# Minibinder substitutions against head decoration protein D

The target was bacteriophage lambda head decoration protein D from an unclassified Candidatus Kentron, possibly just one domain of it.

Target sequence: MATYHEPINLQDLLLHEIHPPWSRDKKPLLEGNVCVMGEVFSLVDGKYRPFDPAGAGDAGIAHSVSTEAVDATDEDKPVVATARGAMLDVDQLVWPDGITEVQKAAALVQLDARGIKTVTTLS

Starting binder: SEEEEMLRNFKLFVEAYKDSEKILKELEEMVLEMMEEYPDYYDPEFLREMYEYIRERLRALAQ

Folding the sequences together gives this model.
Amino acid sequence: MATYHEPINLQDLLLHEIHPPWSRDKKPLLEGNVCVMGEVFSLVDGKYRPFDPAGAGDAGIAHSVSTEAVDATDEDKPVVATARGAMLDVDQLVWPDGITEVQKAAALVQLDARGIKTVTTLS
Amino acid sequence: SEEEEMLRNFKLFVEAYKDSEKILKELEEMVLEMMEEYPDYYDPEFLREMYEYIRERLRALAQ
């Protein structure tokens, strides 16, 4: 039985945030993608997409974390992500299928380097 | 209040990144921007406390 659940609302994911206007960025989610709250993004050519741990260049760098669900299947859509000055519940992050624990750890280091801390909370 | 909560979170992050000159300088720039762009919005004592806090930590890191 799996006891994990997806974030119900932003306060489950975003535990602390210094200053929302400074901490969050709004950028296009690249056409062809659907994201959910907590999804780890890479930033490629000014657009977000789901982080790809095997990706080349910027596609393989964990950059920001989505604060909302967005469906950009048919065209680029704006999405708000936390990009700095935030502390997130690590168990609420949404990862690509097949990601390993080593790859997650590397991504968390990348987020930390940008000022995005991750912590485990009591559930 | 919102300012009290922001100050608590600011101090939390300054301490969490106490060894990162890069992040601390970004936090200092945020405070300076708040002081310059929004001089009448925030309590001047609040802004001063944020600035003095980050400056003290930056001085400590430089030593």

All structures and binding outcomes here were computed predictions, with no measurements behind them.

## The edge by target His19

If I had to sum up the prediction for E33T with Y38E in a word, it'd be better. Neither binder position, 33 in helix 2 or 38 in a loop, had made a steady contact. Afterwards Glu38 grazed target His19, and the binder's Met6 settled against the same histidine. The benefit may have been indirect, and neither substitution was tested alone. This variant became the working design.

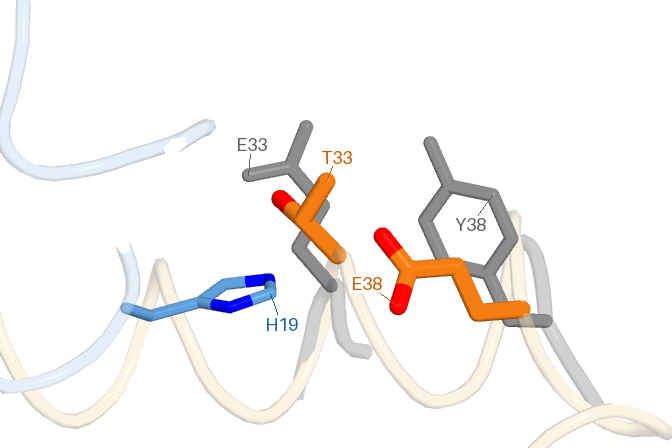
Y38E and E33T near target His19, with old side chains gray, new ones orange and target residues blue. The close-ups each come from a single predicted structure, whose polar contacts are dashed; the discussion ignores those that don't recur across predictions.

## Helices 1 and 2 across target Ile18, Trp22 and Gly115

Relative to the working design, M6L, L12V, I23K and L27M together greatly weakened the predicted association. In helix 1, Leu6 reached target Ile18 as well as His19, but the shorter Val12 lost target His16 and only brushed Met87. In helix 2, Lys23 traded packing on target Arg114 for a hydrogen bond to the Ala113 backbone, and Met27 left Trp22. Binder Ala16 gained target Lys117, while Phe10 came off Ile18. The lost packing probably outweighed the gains, and the variant was dropped.

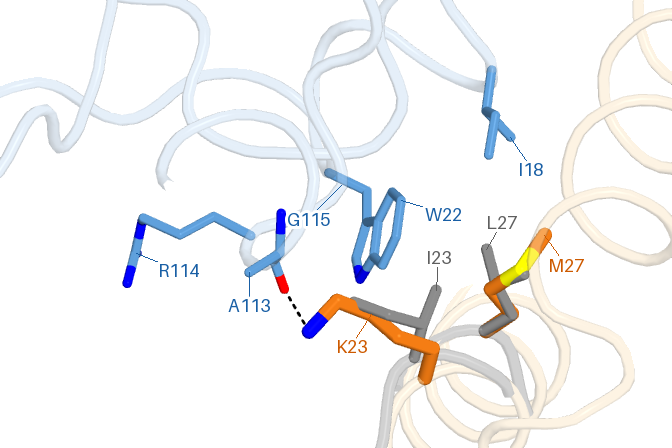
I23K and L27M beside target Ile18, Trp22, Ala113, Arg114 and Gly115.

The variant with F10W, Y17L, I23T and E26S was predicted to bind far less avidly than the working design. It could not be placed reliably on the target and was discarded. Previously, binder Phe10 had rested on target Ile18, Ile23 on Arg114, and Glu26 lightly on Trp22. Tyr17 in helix 1 had hydrogen-bonded to target Asp112 and lain against Gly115 and Lys117. Leucine offers neither a hydroxyl nor a flat ring, making it one plausible culprit.

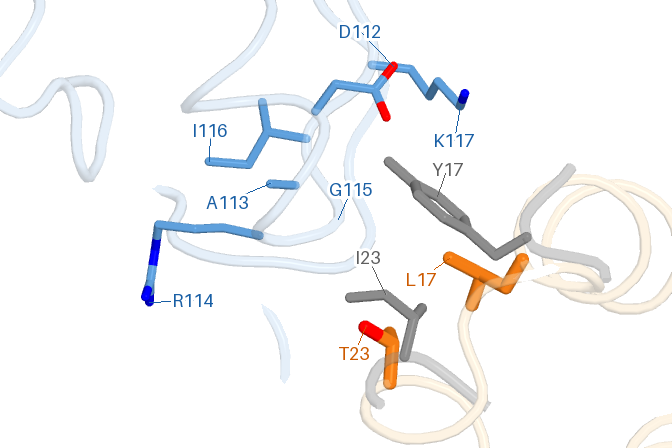
Y17L and I23T laid onto the earlier design's pose, by target Asp112 through Lys117.

One would expect the variant with F10I, F13Y, Y17R and L27V to bind much more weakly than the working design. No dependable complex emerged, and it was set aside. Binder Phe13 had covered target Ile18, Gly85, Ala86 and Met87, a largely nonpolar patch where a tyrosine hydroxyl might lack a partner. Arg17 would have brought positive charge near target Lys117, while Ile10 and Val27 offered less bulk for Ile18 and Trp22.

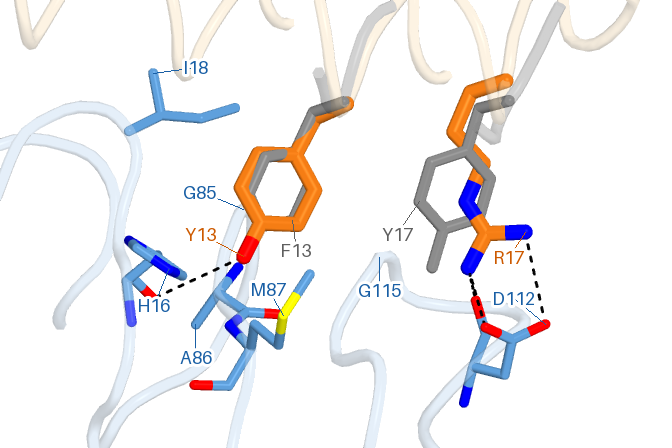
F13Y and Y17R among target His16, Ile18, Gly85, Ala86, Met87, Asp112 and Gly115.

For F13L, Y17F, I23V and M30F together, the one-word prediction was better. Binder Leu13 kept target Ile18, Gly85 and Ala86 but let go of Met87. Phe17 gave up the hydrogen bonds to target Asp112, yet retained tyrosine's packing and added Ile116, suggesting that the ring mattered more than the hydroxyl. Val23 shifted from target Arg114 to Gly115, and Phe30 covered Ile18, His19 and Trp22 as methionine had.

Elsewhere, the backbone of binder Ala16 gained a hydrogen bond to target Lys117, Met6 reached Ile18 and Asn9 leaned on Glu17, although Met34 lost His19. The helices may simply have seated more snugly. All four substitutions were carried forward.

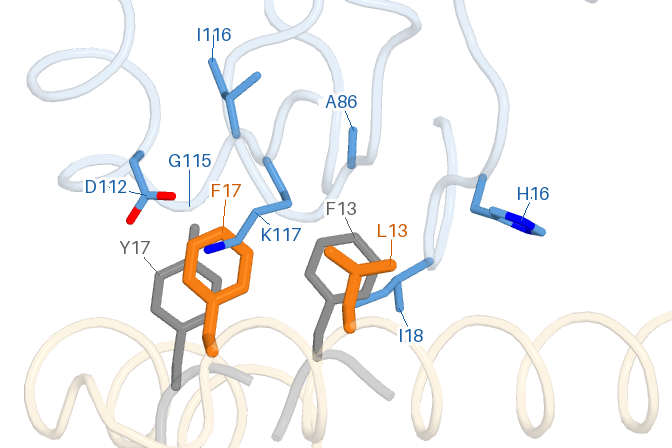
F13L and Y17F with target His16, Ile18, Ala86, Asp112, Gly115, Ile116 and Lys117.

Compared with this new working design, R8A, F17S and F30Y sharply weakened the modelled association. The variant had no trustworthy binding geometry and was not kept. Binder Arg8 had only skimmed target His16, so I would suspect the other changes first. Serine could hardly replace the Phe17 ring over target Gly115 and Ile116, and Tyr30 added a polar group where phenylalanine had met Ile18, His19 and Trp22.

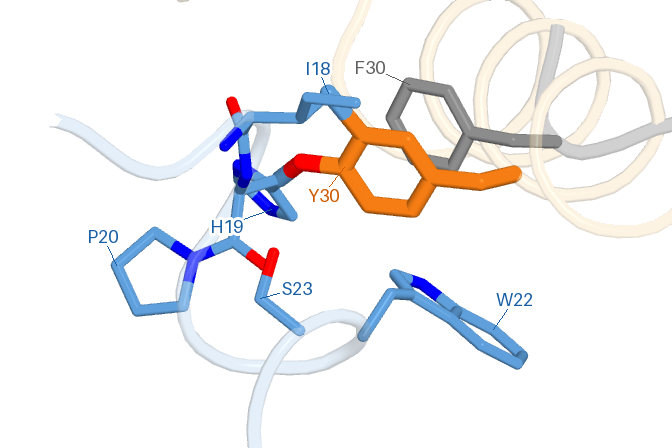
F30Y next to target Ile18, His19, Pro20, Trp22 and Ser23.

The variant with L13R, E26Q, L27R and F30S looked likely, by prediction, to bind far less avidly than the working design. Its placement was unresolved, and it went no further. Binder Glu26 had been marginal, but Leu13, Leu27 and Phe30 had supplied nonpolar cover for target Ile18 and Trp22. Arginines there would be costly to strip of water, and serine would probably leave a gap.

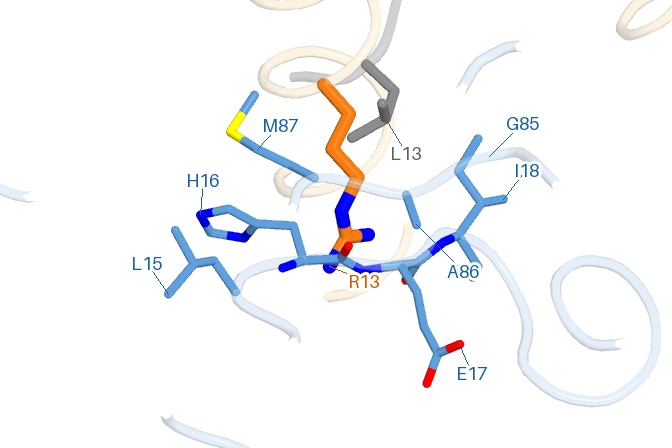
L13R laid onto the earlier design's pose, facing target Leu15 through Ile18 and Gly85 through Met87.

## Around target His16, Lys117 and Trp22

One would expect R8L, L12A, A16R and L27F together to give much weaker binding than the working design. With no credible pose, this variant was also dropped. Binder Leu12, and faintly Arg8, had touched target His16, which alanine at 12 might not reach. Ala16 had sat close against target Lys117, where arginine could bring both crowding and charge repulsion. Whether Phe27 suited target Trp22 could not be read from this combination.

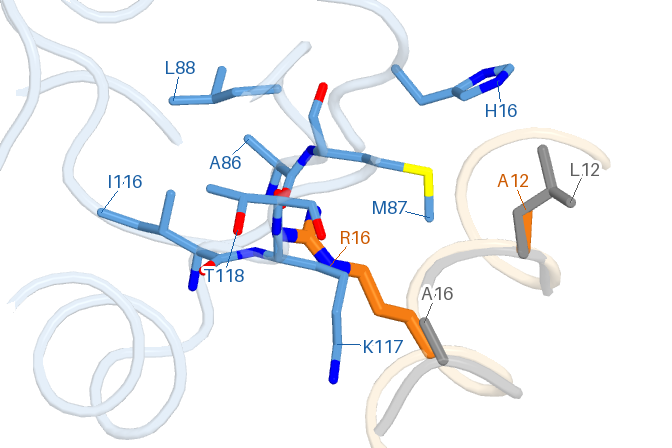
A16R and L12A laid onto the earlier design's pose, near target His16, Met87, Ile116 and Lys117.

My short summary of the prediction for N9D with R57K would be much worse. The complex could not be modelled with confidence, and neither change was kept. Binder Asn9 in helix 1 had hydrogen-bonded to target His16 and the Glu17 backbone, whereas Arg57 in helix 3 had no steady contact. Aspartate lacks asparagine's side-chain hydrogen bond donor and would put negative charge beside target Glu17, though R57K could have contributed indirectly.

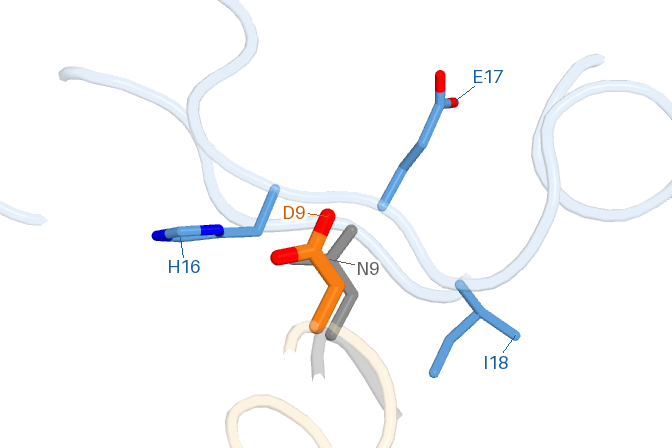
N9D beside target His16, Glu17 and Ile18.

Relative to the working design, E5R with N9D left the predicted association essentially unchanged. Binder Asp9 kept a hydrogen bond to target His16 but lost Glu17. Arg5, replacing a helix 1 glutamate with no steady contact, hydrogen-bonded to the backbone of target Glu17 and Ile18. Aspartate was therefore tolerable in this setting, perhaps because arginine supplied the missing donors and offset the charge. The working design stayed as it was.

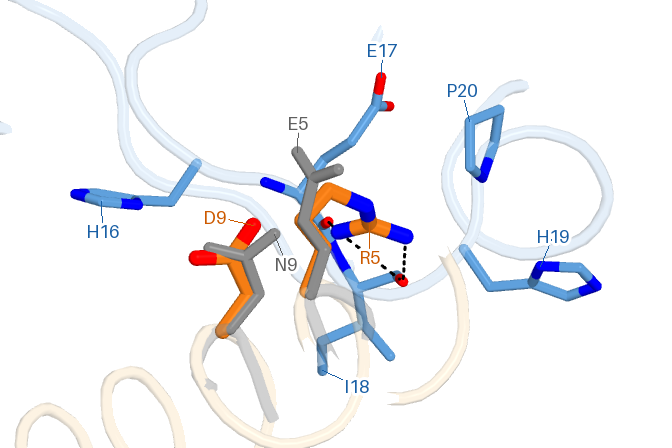
N9D and E5R along target His16 through Pro20.

The E5R and L12I variant was predicted to bind about as well as the working design. Binder Ile12 lay against target His16 just as leucine had, consistent with a swap that preserved size and hydrophobicity. This time Arg5 found no lasting partner, so its backbone hydrogen bonds apparently depended on context. The pair was not adopted.

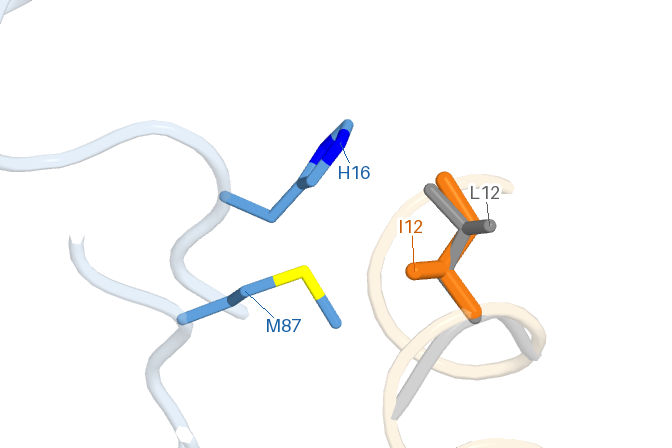
L12I next to target His16 and Met87.

One would expect the variant with S1D, L13F, V23M and F30A to bind far more weakly than the working design. It yielded no convincing complex and was rejected. Binder Ser1 had made no steady contact, and phenylalanine at 13 had fitted in earlier designs. That directed suspicion toward Ala30, which removed the ring covering target Ile18, His19 and Trp22, or Met23, which might have crowded Gly115.

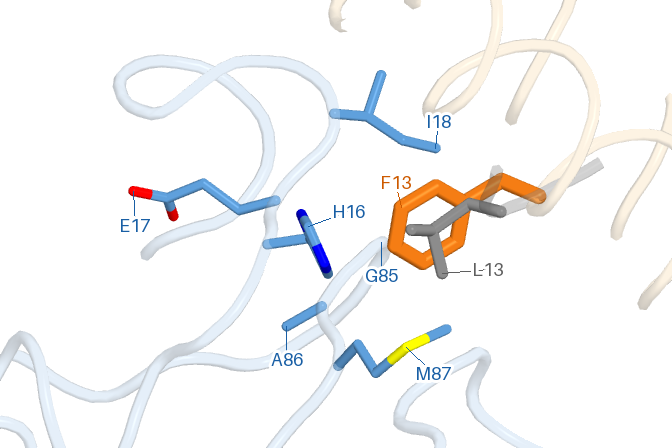
L13F facing target His16, Glu17, Ile18, Gly85, Ala86 and Met87.

In a word, the prediction for L12I, L27F and M50L together was better. Where binder Leu27 had packed only against target Trp22, the broader Phe27 also reached Ile18 and Gly85. Ile12 stayed on target His16, Leu50 in helix 3 made no steady contact, and Met6 slipped off Ile18. Phe27 was the likeliest source of the gain, although it was not isolated; its earlier setback may have come from the accompanying substitutions. This became the working design.

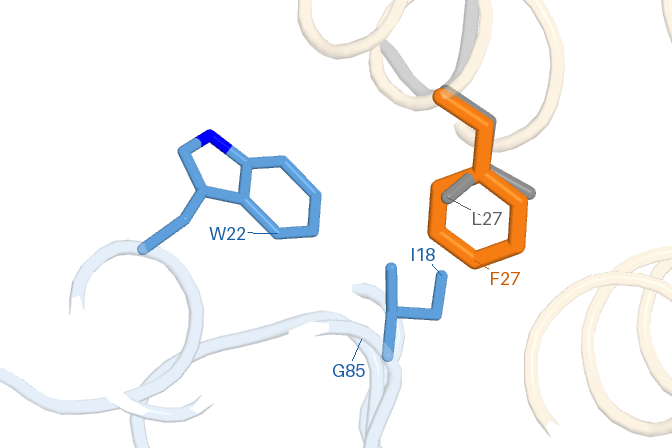
L27F against target Ile18, Trp22 and Gly85.

## Helix 1 between target Glu17 and Lys117

Measured against that working design in the predictions, N9H with F17Q greatly weakened the association. No reliable arrangement was found, and the pair was discarded. The bulkier histidine may not have reproduced binder Asn9's hydrogen bonds to target His16 and Glu17. Flexible, polar glutamine was probably also a poor substitute for the Phe17 ring across target Asp112, Gly115, Ile116 and Lys117.

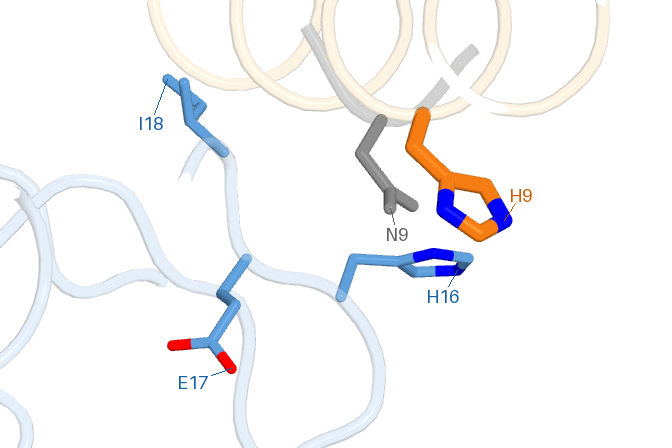
N9H laid onto the earlier design's pose, by target His16, Glu17 and Ile18.

The variant with E5R, N9D and K25R was predicted to bind about as avidly as the working design. Binder Arg5 again hydrogen-bonded to the backbone of target Glu17 and Ile18, and Asp9 held both His16 and the Glu17 backbone. Position 25 in helix 2 remained without a steady partner. Binder Met6 moved from target His19 to Ile18, Met34 regained His19, and Ile12 picked up Met87. The added contacts brought no clear benefit, so the variant was not carried forward.

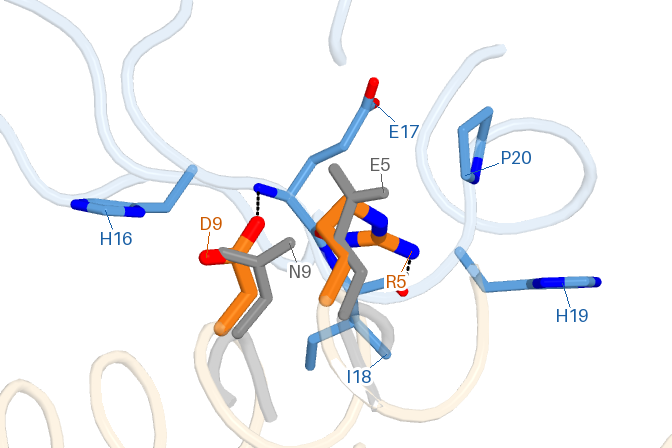
N9D and E5R beside target His16, Glu17, Ile18, His19 and Pro20.

One would expect A16D with F17W to give much weaker binding than the working design. The binder's position on the target became uncertain, and both changes were left behind. Aspartate might seem a natural partner for target Lys117, but binder Ala16 had approached it closely enough for a backbone hydrogen bond, perhaps leaving little room. Tryptophan may likewise have been too large for the Phe17 site over target Gly115.

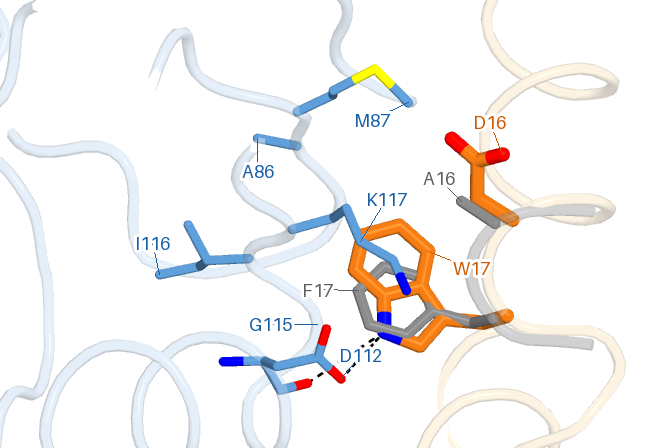
A16D and F17W near target Ala86, Met87, Asp112, Gly115, Ile116 and Lys117.

## What the target wants from a binder

The best design carried L12I, F13L, Y17F, I23V, L27F, M30F, E33T, Y38E and M50L. It had a confidently modelled interface and was predicted to bind far better than the starting binder.

Final binder: SEEEEMLRNFKILVEAFKDSEKVLKEFEEFVLTMMEEEPDYYDPEFLRELYEYIRERLRALAQ

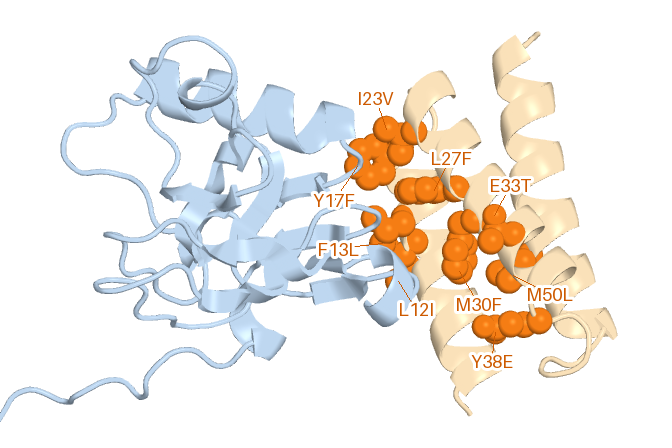
The whole final complex, with the target pale blue, the binder pale orange and side chains that differ from the start as orange spheres.

The predictions favored nonpolar cover around target Ile18 and Trp22, supplied by binder Phe10, Leu13, Phe27 and Phe30, with Met6 on neighboring His19. Over target Gly115 they favored a six-membered aromatic ring at binder position 17, with compact Val23 alongside. A small Ala16 suited the close approach to target Lys117, and leucine or isoleucine at 12 suited His16.

Polar contacts lay at the margins. Binder Asn9 engaged target His16 and the Glu17 backbone, and Lys22 hydrogen-bonded to the Ala113 backbone. Aspartate at 9 held up only in variants that also had Arg5, and offered no predicted advantage.

The predictions argued against charge at binder positions 13, 16, 17 and 27, against shrinking 12 or 30, and against replacing the ring at 17 with anything small, flexible or much larger. Every variant combined substitutions, so these preferences remain inferences from the overall pattern.